The binder covered a patch of helices, loops and a little strand, extending along the C-terminal tail of its target, a CxxH/CxxC protein of the BA_5709 family from Bacillaceae. This binder, a nanobody, used all three CDR loops and part of its framework. Every structure and binding outcome described here was computed rather than measured.

Target sequence: MKYLIDHKQKLIHKTAYAGDACRFNETPLEEREVSHSKDDIDTLIKTKGYMVCENCYHSNSFIVK

Starting nanobody: QVQLVETGGGSVQAGDSLTLSCAASERTGGILIVGWYRQVPGKEREPVAALRIQTGRPNYADSVEGRFTISRDNAKNTMYLRMSSLKPEDTAVYYCAAEALIDVDGPKLYWGQGTQVTVSS

Co-folded model of the target and the binder:
């Protein structure tokens, strides 16, 4: 499994990194979905306002002292 | 997409102050960090200052700490870099940047067009 869709939070999680900090287990089962389709995820992000989960997708790009 | 537009660049003398502005438009949800990079021709872009949106916590490169201040106007989706005590080595193209969670591959940086700052001795 590649992507966990959280329809309650409008977040995309990764199964390998999903944990308590993501609060994915607080989303009702009927609002959870699994997808292997990168294109479907991209469509959700671009057209439905979904975002990738910060906890599953660590930032490396800005200044940190 | 996040669109960023810098303004406020120009030519000044060493010791002067200058304020850069960066306005964000289009999709502004999902921005985690905003900030400034600069680039001298022939060198890589280097980070200057950053602001974490959720906390308002600033971060600065050692070379500018104490002289530059990053801030944000939440109501206008605009951030600022106040540069004081400018030195000739601050001469560069300054780029506004935003890190956002709106790409399926993870957090990405979105860049403005750049604005030239020139500091003469």
């Amino acid at each position: 499994m590649k992507y966990l869709i959280d329809h309650k939070q409008k977040l995309i999680h990764k199964t390998a990194y999903a944990g308590d900090a993501c609060r994915f287990n607080e989303t009702p089962l009927e609002e959870r979905e699994v997808s292997h389709s990168k294109d479907d995820i991209d469509t959700l992000i671009k057209t439905k306002g979904y975002m990738v989960c910060e906890n599953c997708y660590h930032s490396n790009s800005f200044i940190v002292k | 997409q996040v669109q960023l537009v810098e303004t406020g660049g120009g030519s000044v003398q060493a010791g002067d102050s200058l304020t850069l502005s960066c306005a964000a438009s289009e999709r502004t949800g999902g921005i985690l960090i905003v900030g400034w990079y600069r680039q001298v021709p022939g060198k890589e872009r280097e980070p200057v200052a950053a602001l974490r949106i959720q906390t308002g916590r600033p971060n600065y490169a050692d070379s500018v700490e104490g002289r530059f201040t990053i801030s944000r106007d939440n109501a206008k989706n605009t951030m600022y870099l106040r540069m004081s005590s400018l030195k000739p080595e601050d001469t560069a193209v300054y780029y506004c940047a935003a890190e956002a969670l709106i790409d399926v591959d993870g957090p990405k940086l979105y860049w403005g067009q750049g604005t030239q700052v020139t500091v003469s001795s």

Numbering ran sequentially along each chain, with no antibody scheme. Every swap was made in the binder, on the best design so far, called the baseline.

Step 1, p.Ile102Met in CDR3, was expected to reduce affinity. The isoleucine had only grazed target Ile45, yet the methionine variant could not be placed reliably. So light a contact did not explain the loss.

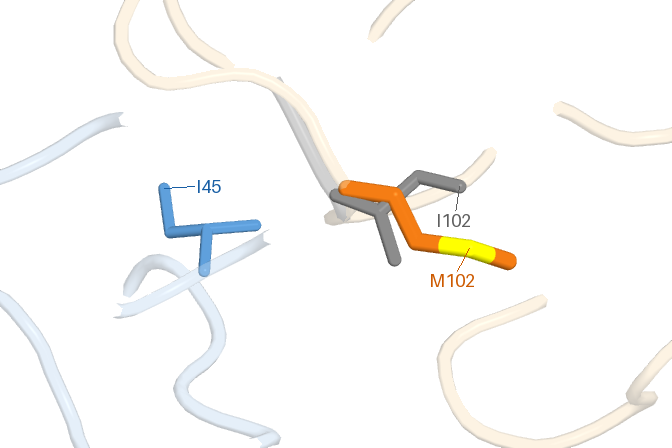
The p.Ile102Met swap near target Ile45, with the old side chain gray, the new one orange and target residues blue. Each close-up shows one of several predicted models, with close polar atoms joined by dashes; the text follows the consensus of the predictions, so the two can differ.

In step 2, p.Glu99Leu in CDR3 lowered the expected affinity. The glutamate had hydrogen-bonded to target Ser59 and Ser61 and rested against Phe62. A leucine side chain cannot accept hydrogen bonds, which may be why no convincing complex emerged.

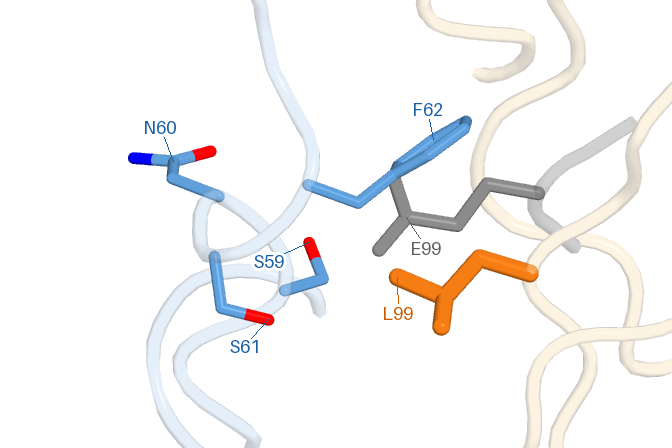
The p.Glu99Leu swap beside target Ser59 through Phe62.

Step 3 combined p.Arg27Tyr and p.Leu32Phe in CDR1 with p.Val104Ser in CDR3, and was expected to reduce affinity. The arginine had hydrogen-bonded to the target backbone, the leucine had leaned on target Glu54, and the valine had nestled against target Tyr3, Lys38 and Ile41. The variant's binding mode was uncertain, and no one swap could be blamed.

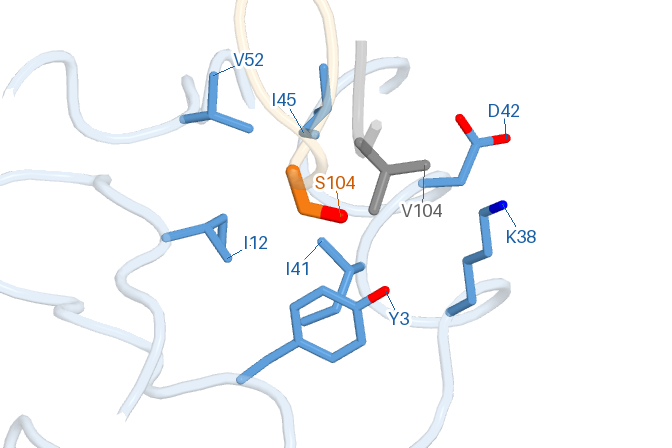
The p.Val104Ser swap, overlaid on the earlier pose, near target Tyr3, Lys38 and Ile41.

Reduced affinity was also expected from step 4, p.Val104Leu. The valine's packing against target Tyr3, Lys38 and Ile41 gave way to an unreliable model. Since leucine is hydrophobic too, size or branching probably mattered against this helix.

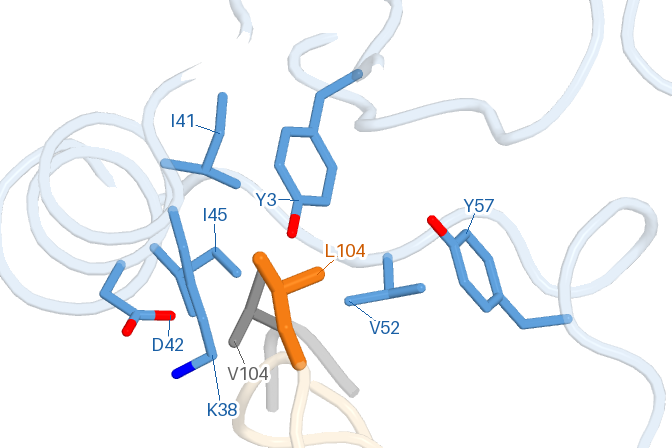
The p.Val104Leu swap near target Tyr3, Lys38 and Ile41.

Step 5, p.Glu99Asn, was expected to reduce affinity and left the docking uncertain. Asparagine is polar, but shorter than glutamate and neutral, so it may have failed to bridge target Ser59 and Ser61.

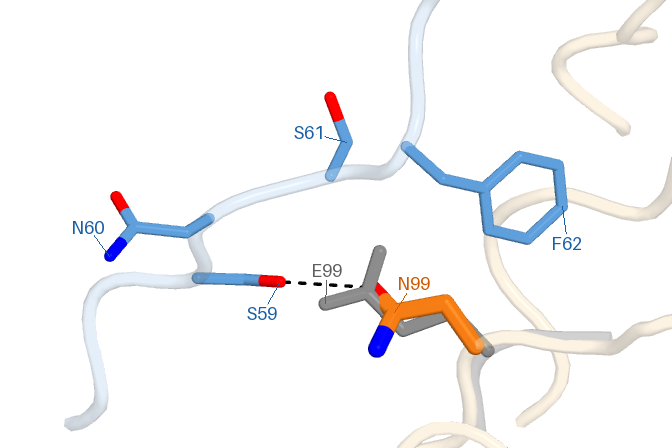
The p.Glu99Asn swap beside target Ser59 through Phe62.

With p.Asp105Ser in CDR3, step 6 left the expected affinity about unchanged and was not kept. A salt bridge to target Lys38 dwindled to a faint touch. Elsewhere, binder Leu101 gained packing against target Tyr57, while binder Arg27 lost some contacts. The salt bridge appeared dispensable or compensated.

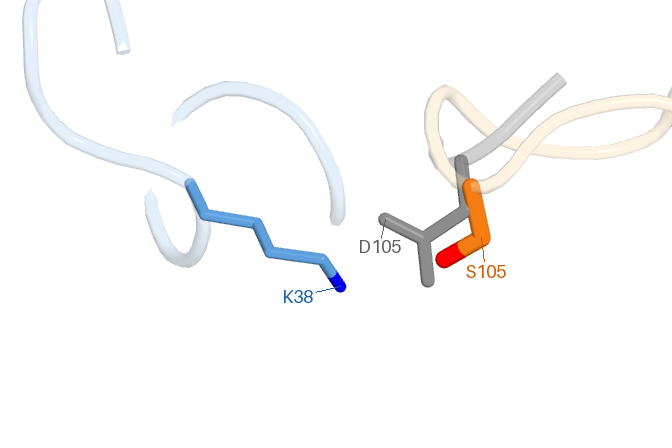
The p.Asp105Ser swap beside target Lys38.

Step 7 made p.Arg27Asn, for an expected reduction in affinity. The long arginine had reached the backbone of target Ile45, Gly49 and Tyr50. Asparagine was probably too short to do so, and no dependable bound arrangement was found.

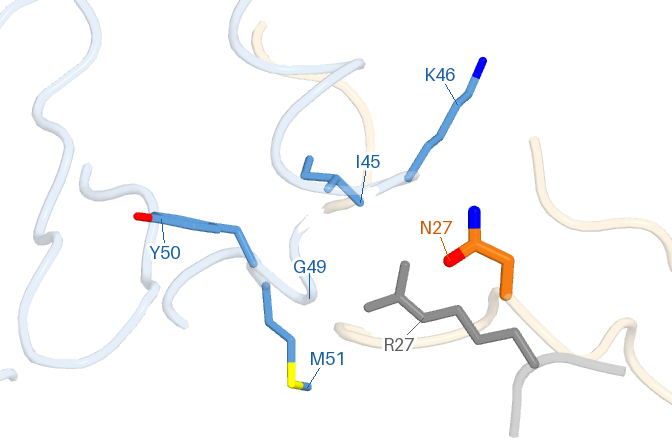
The p.Arg27Asn swap near target Ile45, Gly49 and Tyr50.

Step 8, p.Gly29Asn in CDR1, was expected to enhance affinity and became the baseline. Both residues merely brushed target Met51, so the contacts offered no explanation. Replacing a flexible glycine may have steadied the loop.

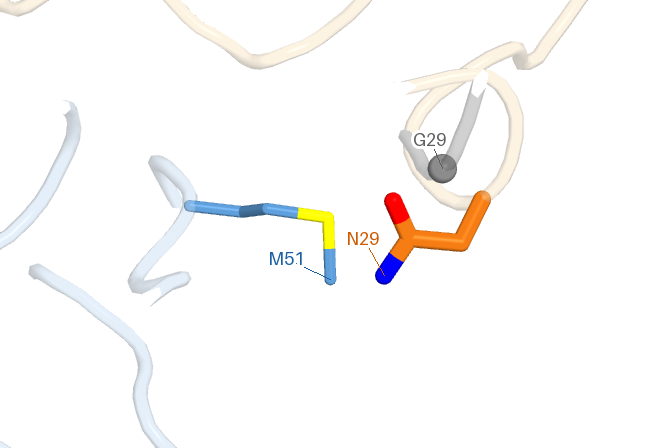
The p.Gly29Asn swap beside target Met51.

In step 9, p.Arg52Phe in CDR2 was expected to reduce affinity sharply. The arginine had formed a salt bridge with target Glu54, and the variant had no trustworthy placement. An uncharged ring presumably left that carboxylate without a partner.

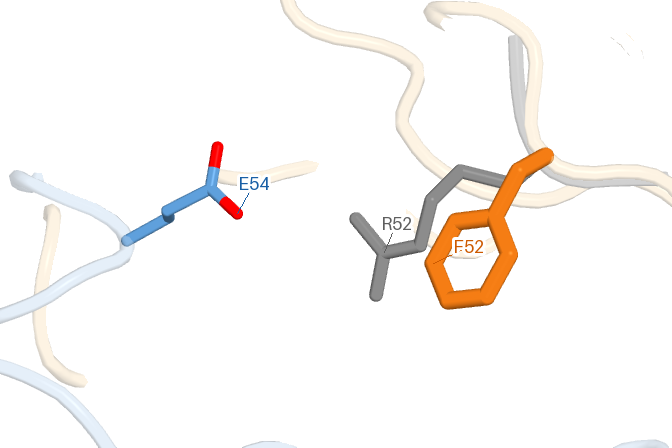
The p.Arg52Phe swap, overlaid on the earlier pose, beside target Glu54.

Step 10, p.Gly30Ile in CDR1, brought a large drop in expected affinity. The glycine had only skimmed target Met51, but with isoleucine the complex became uncertain. A bulky, branched residue may have crowded the target or distorted the loop.

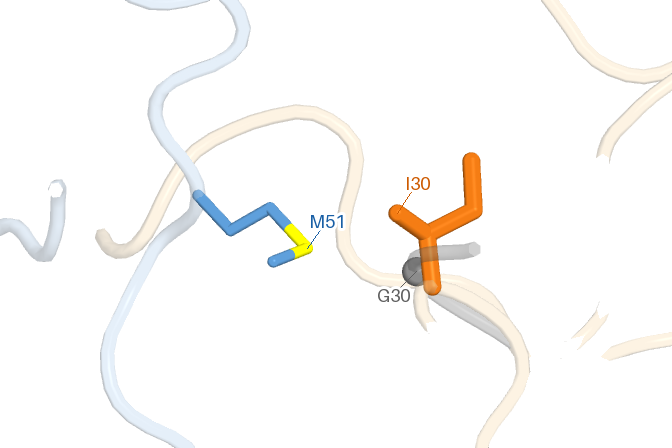
The p.Gly30Ile swap, overlaid on the earlier pose, beside target Met51.

Together, p.Arg27Leu, p.Val104Lys and p.Leu109Val in step 11 were expected to reduce affinity greatly, and gave no credible docking. The first removed the side chain bonded to the backbone of target Ile45 and Tyr50. The second put a positive charge where valine had met target Lys38, and the third altered a CDR3 residue without persistent contact in this baseline. Lost bonds and repulsion were plausible causes, but could not be separated.

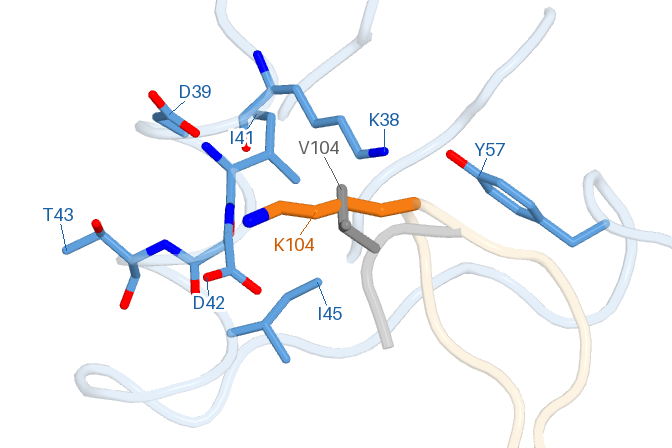
The p.Val104Lys swap, overlaid on the earlier pose, near target Lys38, Ile41 and Asp42.

Step 12 made three CDR3 swaps, p.Ile102Tyr, p.Pro107Leu and p.Lys108Gln, which were jointly expected to enhance affinity and all entered the baseline. Binder Leu107 lay against target Tyr57 and Ser59, as the proline had, while binder Tyr102 and Gln108 made no lasting contact.

The larger changes were elsewhere. Binder Asn29 gained a hydrogen bond to the backbone of target Ile45 and packing against Gly49, and binder Leu32 reached target Val52. Binder Arg27 and Leu101 lost hydrogen bonds to the target backbone. The loops seemed to have resettled, with no single swap earning the credit.

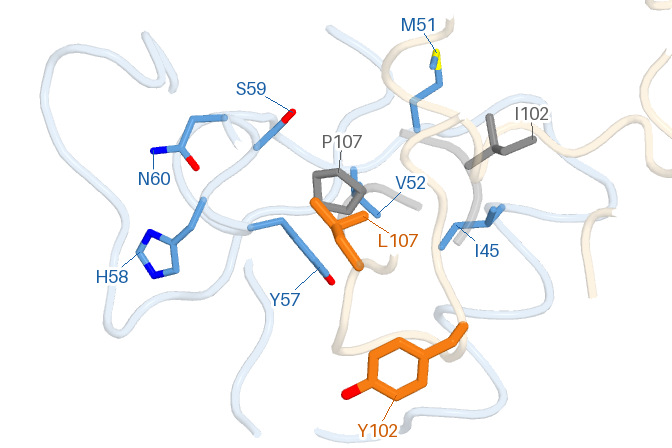
The p.Pro107Leu and p.Ile102Tyr swaps near target Ile45, Tyr57 and Ser59.

Step 13, p.Gln54Val in CDR2, enhanced the expected affinity and was carried forward. The glutamine had touched target Met51 and Glu54 and hydrogen-bonded to the backbone of Val52. Valine instead met target Leu11 and Met51, a nonpolar pair that probably suited it better. Binder Asn29 traded its contact with target Gly49 for packing and a hydrogen bond at the backbone of Lys46, and binder Tyr37 bonded to the backbone of target Phe62.

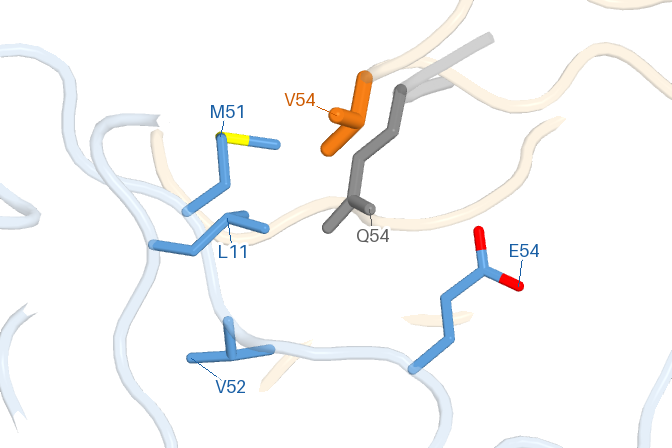
The p.Gln54Val swap near target Leu11, Met51, Val52 and Glu54.

For p.Leu107Thr in step 14, the expectation was reduced affinity. Leucine had covered target Tyr57 and Ser59, whereas threonine held no stable contact, perhaps being too short and polar. Binder Leu32 and Ile33 picked up target Ser59, but binder Asn29 let go of target Lys46.

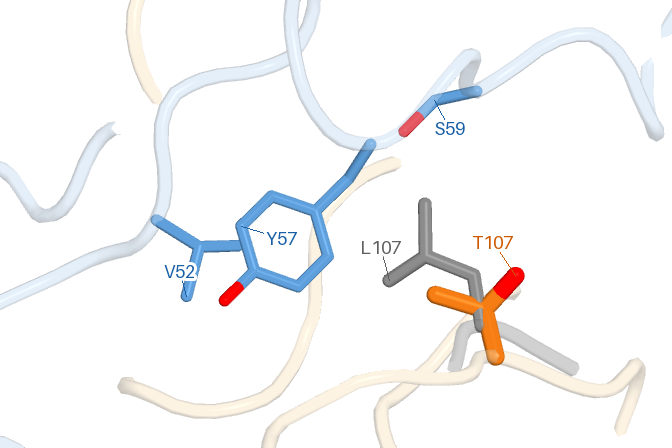
The p.Leu107Thr swap near target Val52, Tyr57 and Ser59.

Step 15, p.Val104Pro, was expected to reduce affinity substantially. Proline kept the packing against target Lys38, Ile41 and Asp42 and the backbone hydrogen bond to Tyr57, so local contacts did not explain the result. Its rigid ring may have strained the loop. Binder Asp103 gained a salt bridge to target Lys38, but hydrogen bonds from binder Asn29 to target Lys46 and from binder Asp62 to target Lys65 disappeared.

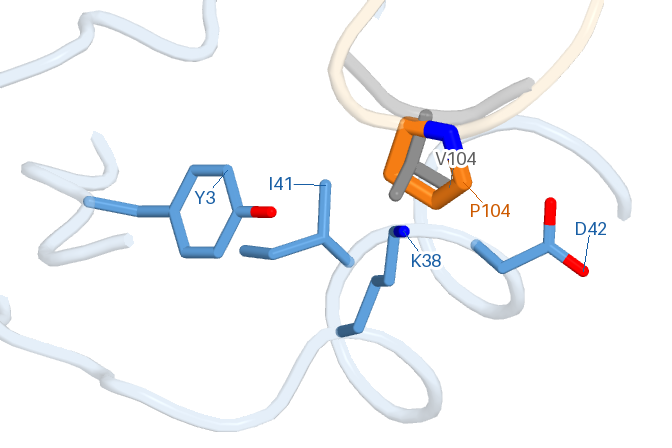
The p.Val104Pro swap near target Tyr3, Lys38, Ile41 and Asp42.

In step 16, p.Leu32Phe alone cut the expected affinity steeply. The ring retained leucine's contacts with target Val52 and Glu54 and added Ser59. No lost contact accounted for the drop, though the larger, stiffer side chain may have fitted poorly.

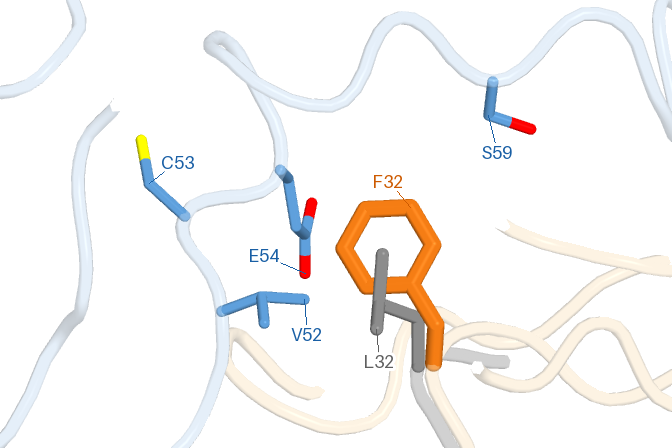
The p.Leu32Phe swap near target Val52, Glu54 and Ser59.

Step 17 joined p.Ile33Val, p.Ala50Asp and p.Leu101Ala, one in each CDR, and was expected to reduce affinity. Binder Val33 still touched target Phe62, and binder Asp50 added hydrogen bonds to the backbone of target Phe62 and Ile63. Binder Ala101 kept target Val52 but lost Ile45 and Tyr57. Lost hydrophobic packing, or a charge beside the aromatic ring, may have outweighed the new bonds, but neither was tested alone.

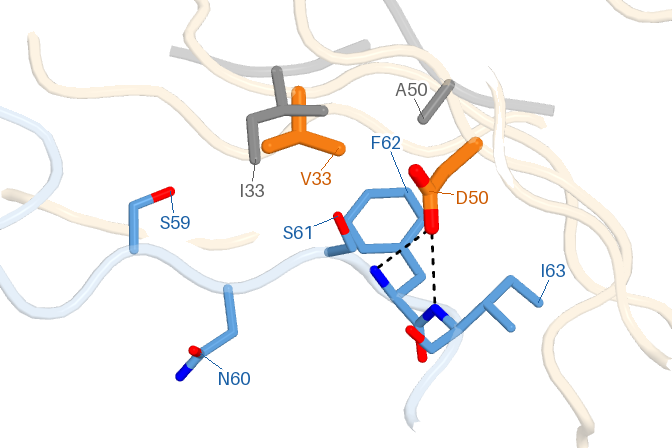
The p.Ile33Val and p.Ala50Asp swaps beside target Ser59 through Ile63.

Step 18 repeated p.Glu99Leu on the current baseline, and it was again expected to reduce affinity. Leucine rested against target Ser59 and Phe62 but gave up glutamate's hydrogen bonds to Ser59, Asn60 and Ser61. The binder shifted, and its Ile33 came off target Phe62. Packing apparently could not replace that polar network.

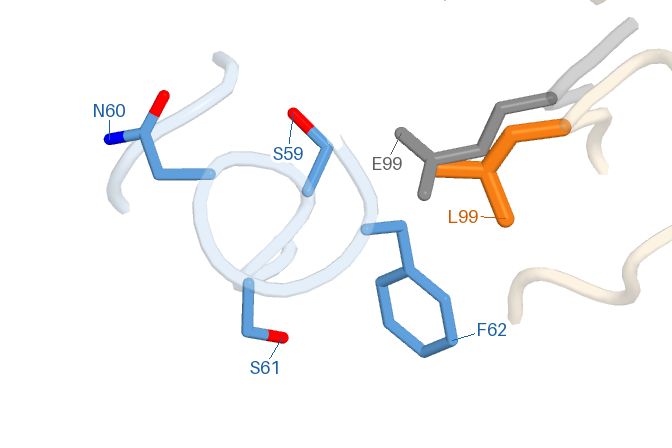
The p.Glu99Leu swap beside target Ser59, Asn60, Ser61 and Phe62.

The best design was the baseline from step 13, carrying p.Gly29Asn, p.Gln54Val, p.Ile102Tyr, p.Pro107Leu and p.Lys108Gln. These swaps were expected to enhance affinity greatly over the start, although the interface was predicted with only moderate confidence.

Final nanobody: QVQLVETGGGSVQAGDSLTLSCAASERTNGILIVGWYRQVPGKEREPVAALRIVTGRPNYADSVEGRFTISRDNAKNTMYLRMSSLKPEDTAVYYCAAEALYDVDGLQLYWGQGTQVTVSS

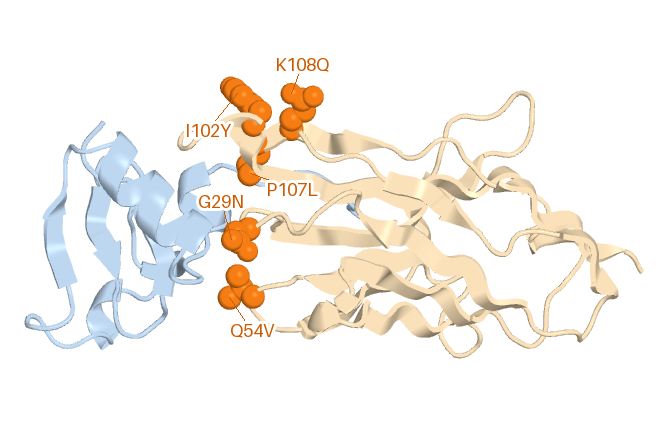
The final complex, with the target pale blue, the binder pale orange and side chains that differ from the start as orange spheres.

Overall, the predictions favored a few polar anchors among well-fitted aliphatic side chains. The anchors were binder Glu99, bonded to target Ser59 through Ser61, binder Arg52, paired with target Glu54, and binder Asn29, bonded to the backbone of target Ile45 and Lys46. Binder Arg27 had mattered in that region early on.

For packing, they favored binder Val104 against the helix bearing target Ile41, binder Val54 on target Leu11 and Met51, binder Leu32 on target Val52 and Glu54, and binder Leu107 on target Tyr57. Binder Leu101 spanned target Ile45, Val52 and Tyr57, while binder Ile33, Tyr37, Pro47, Ala50, Ala97 and Leu109 surrounded target Phe62, though none of these was varied alone.

In the binder, the predictions disfavored bulk at positions 30 and 32, leucine or proline at 104, methionine at 102, threonine at 107, and neutral replacements for Glu99 or Arg52. Extra contacts alone were a poor guide to predicted affinity, and the fit and chemistry of each side chain appeared to matter more.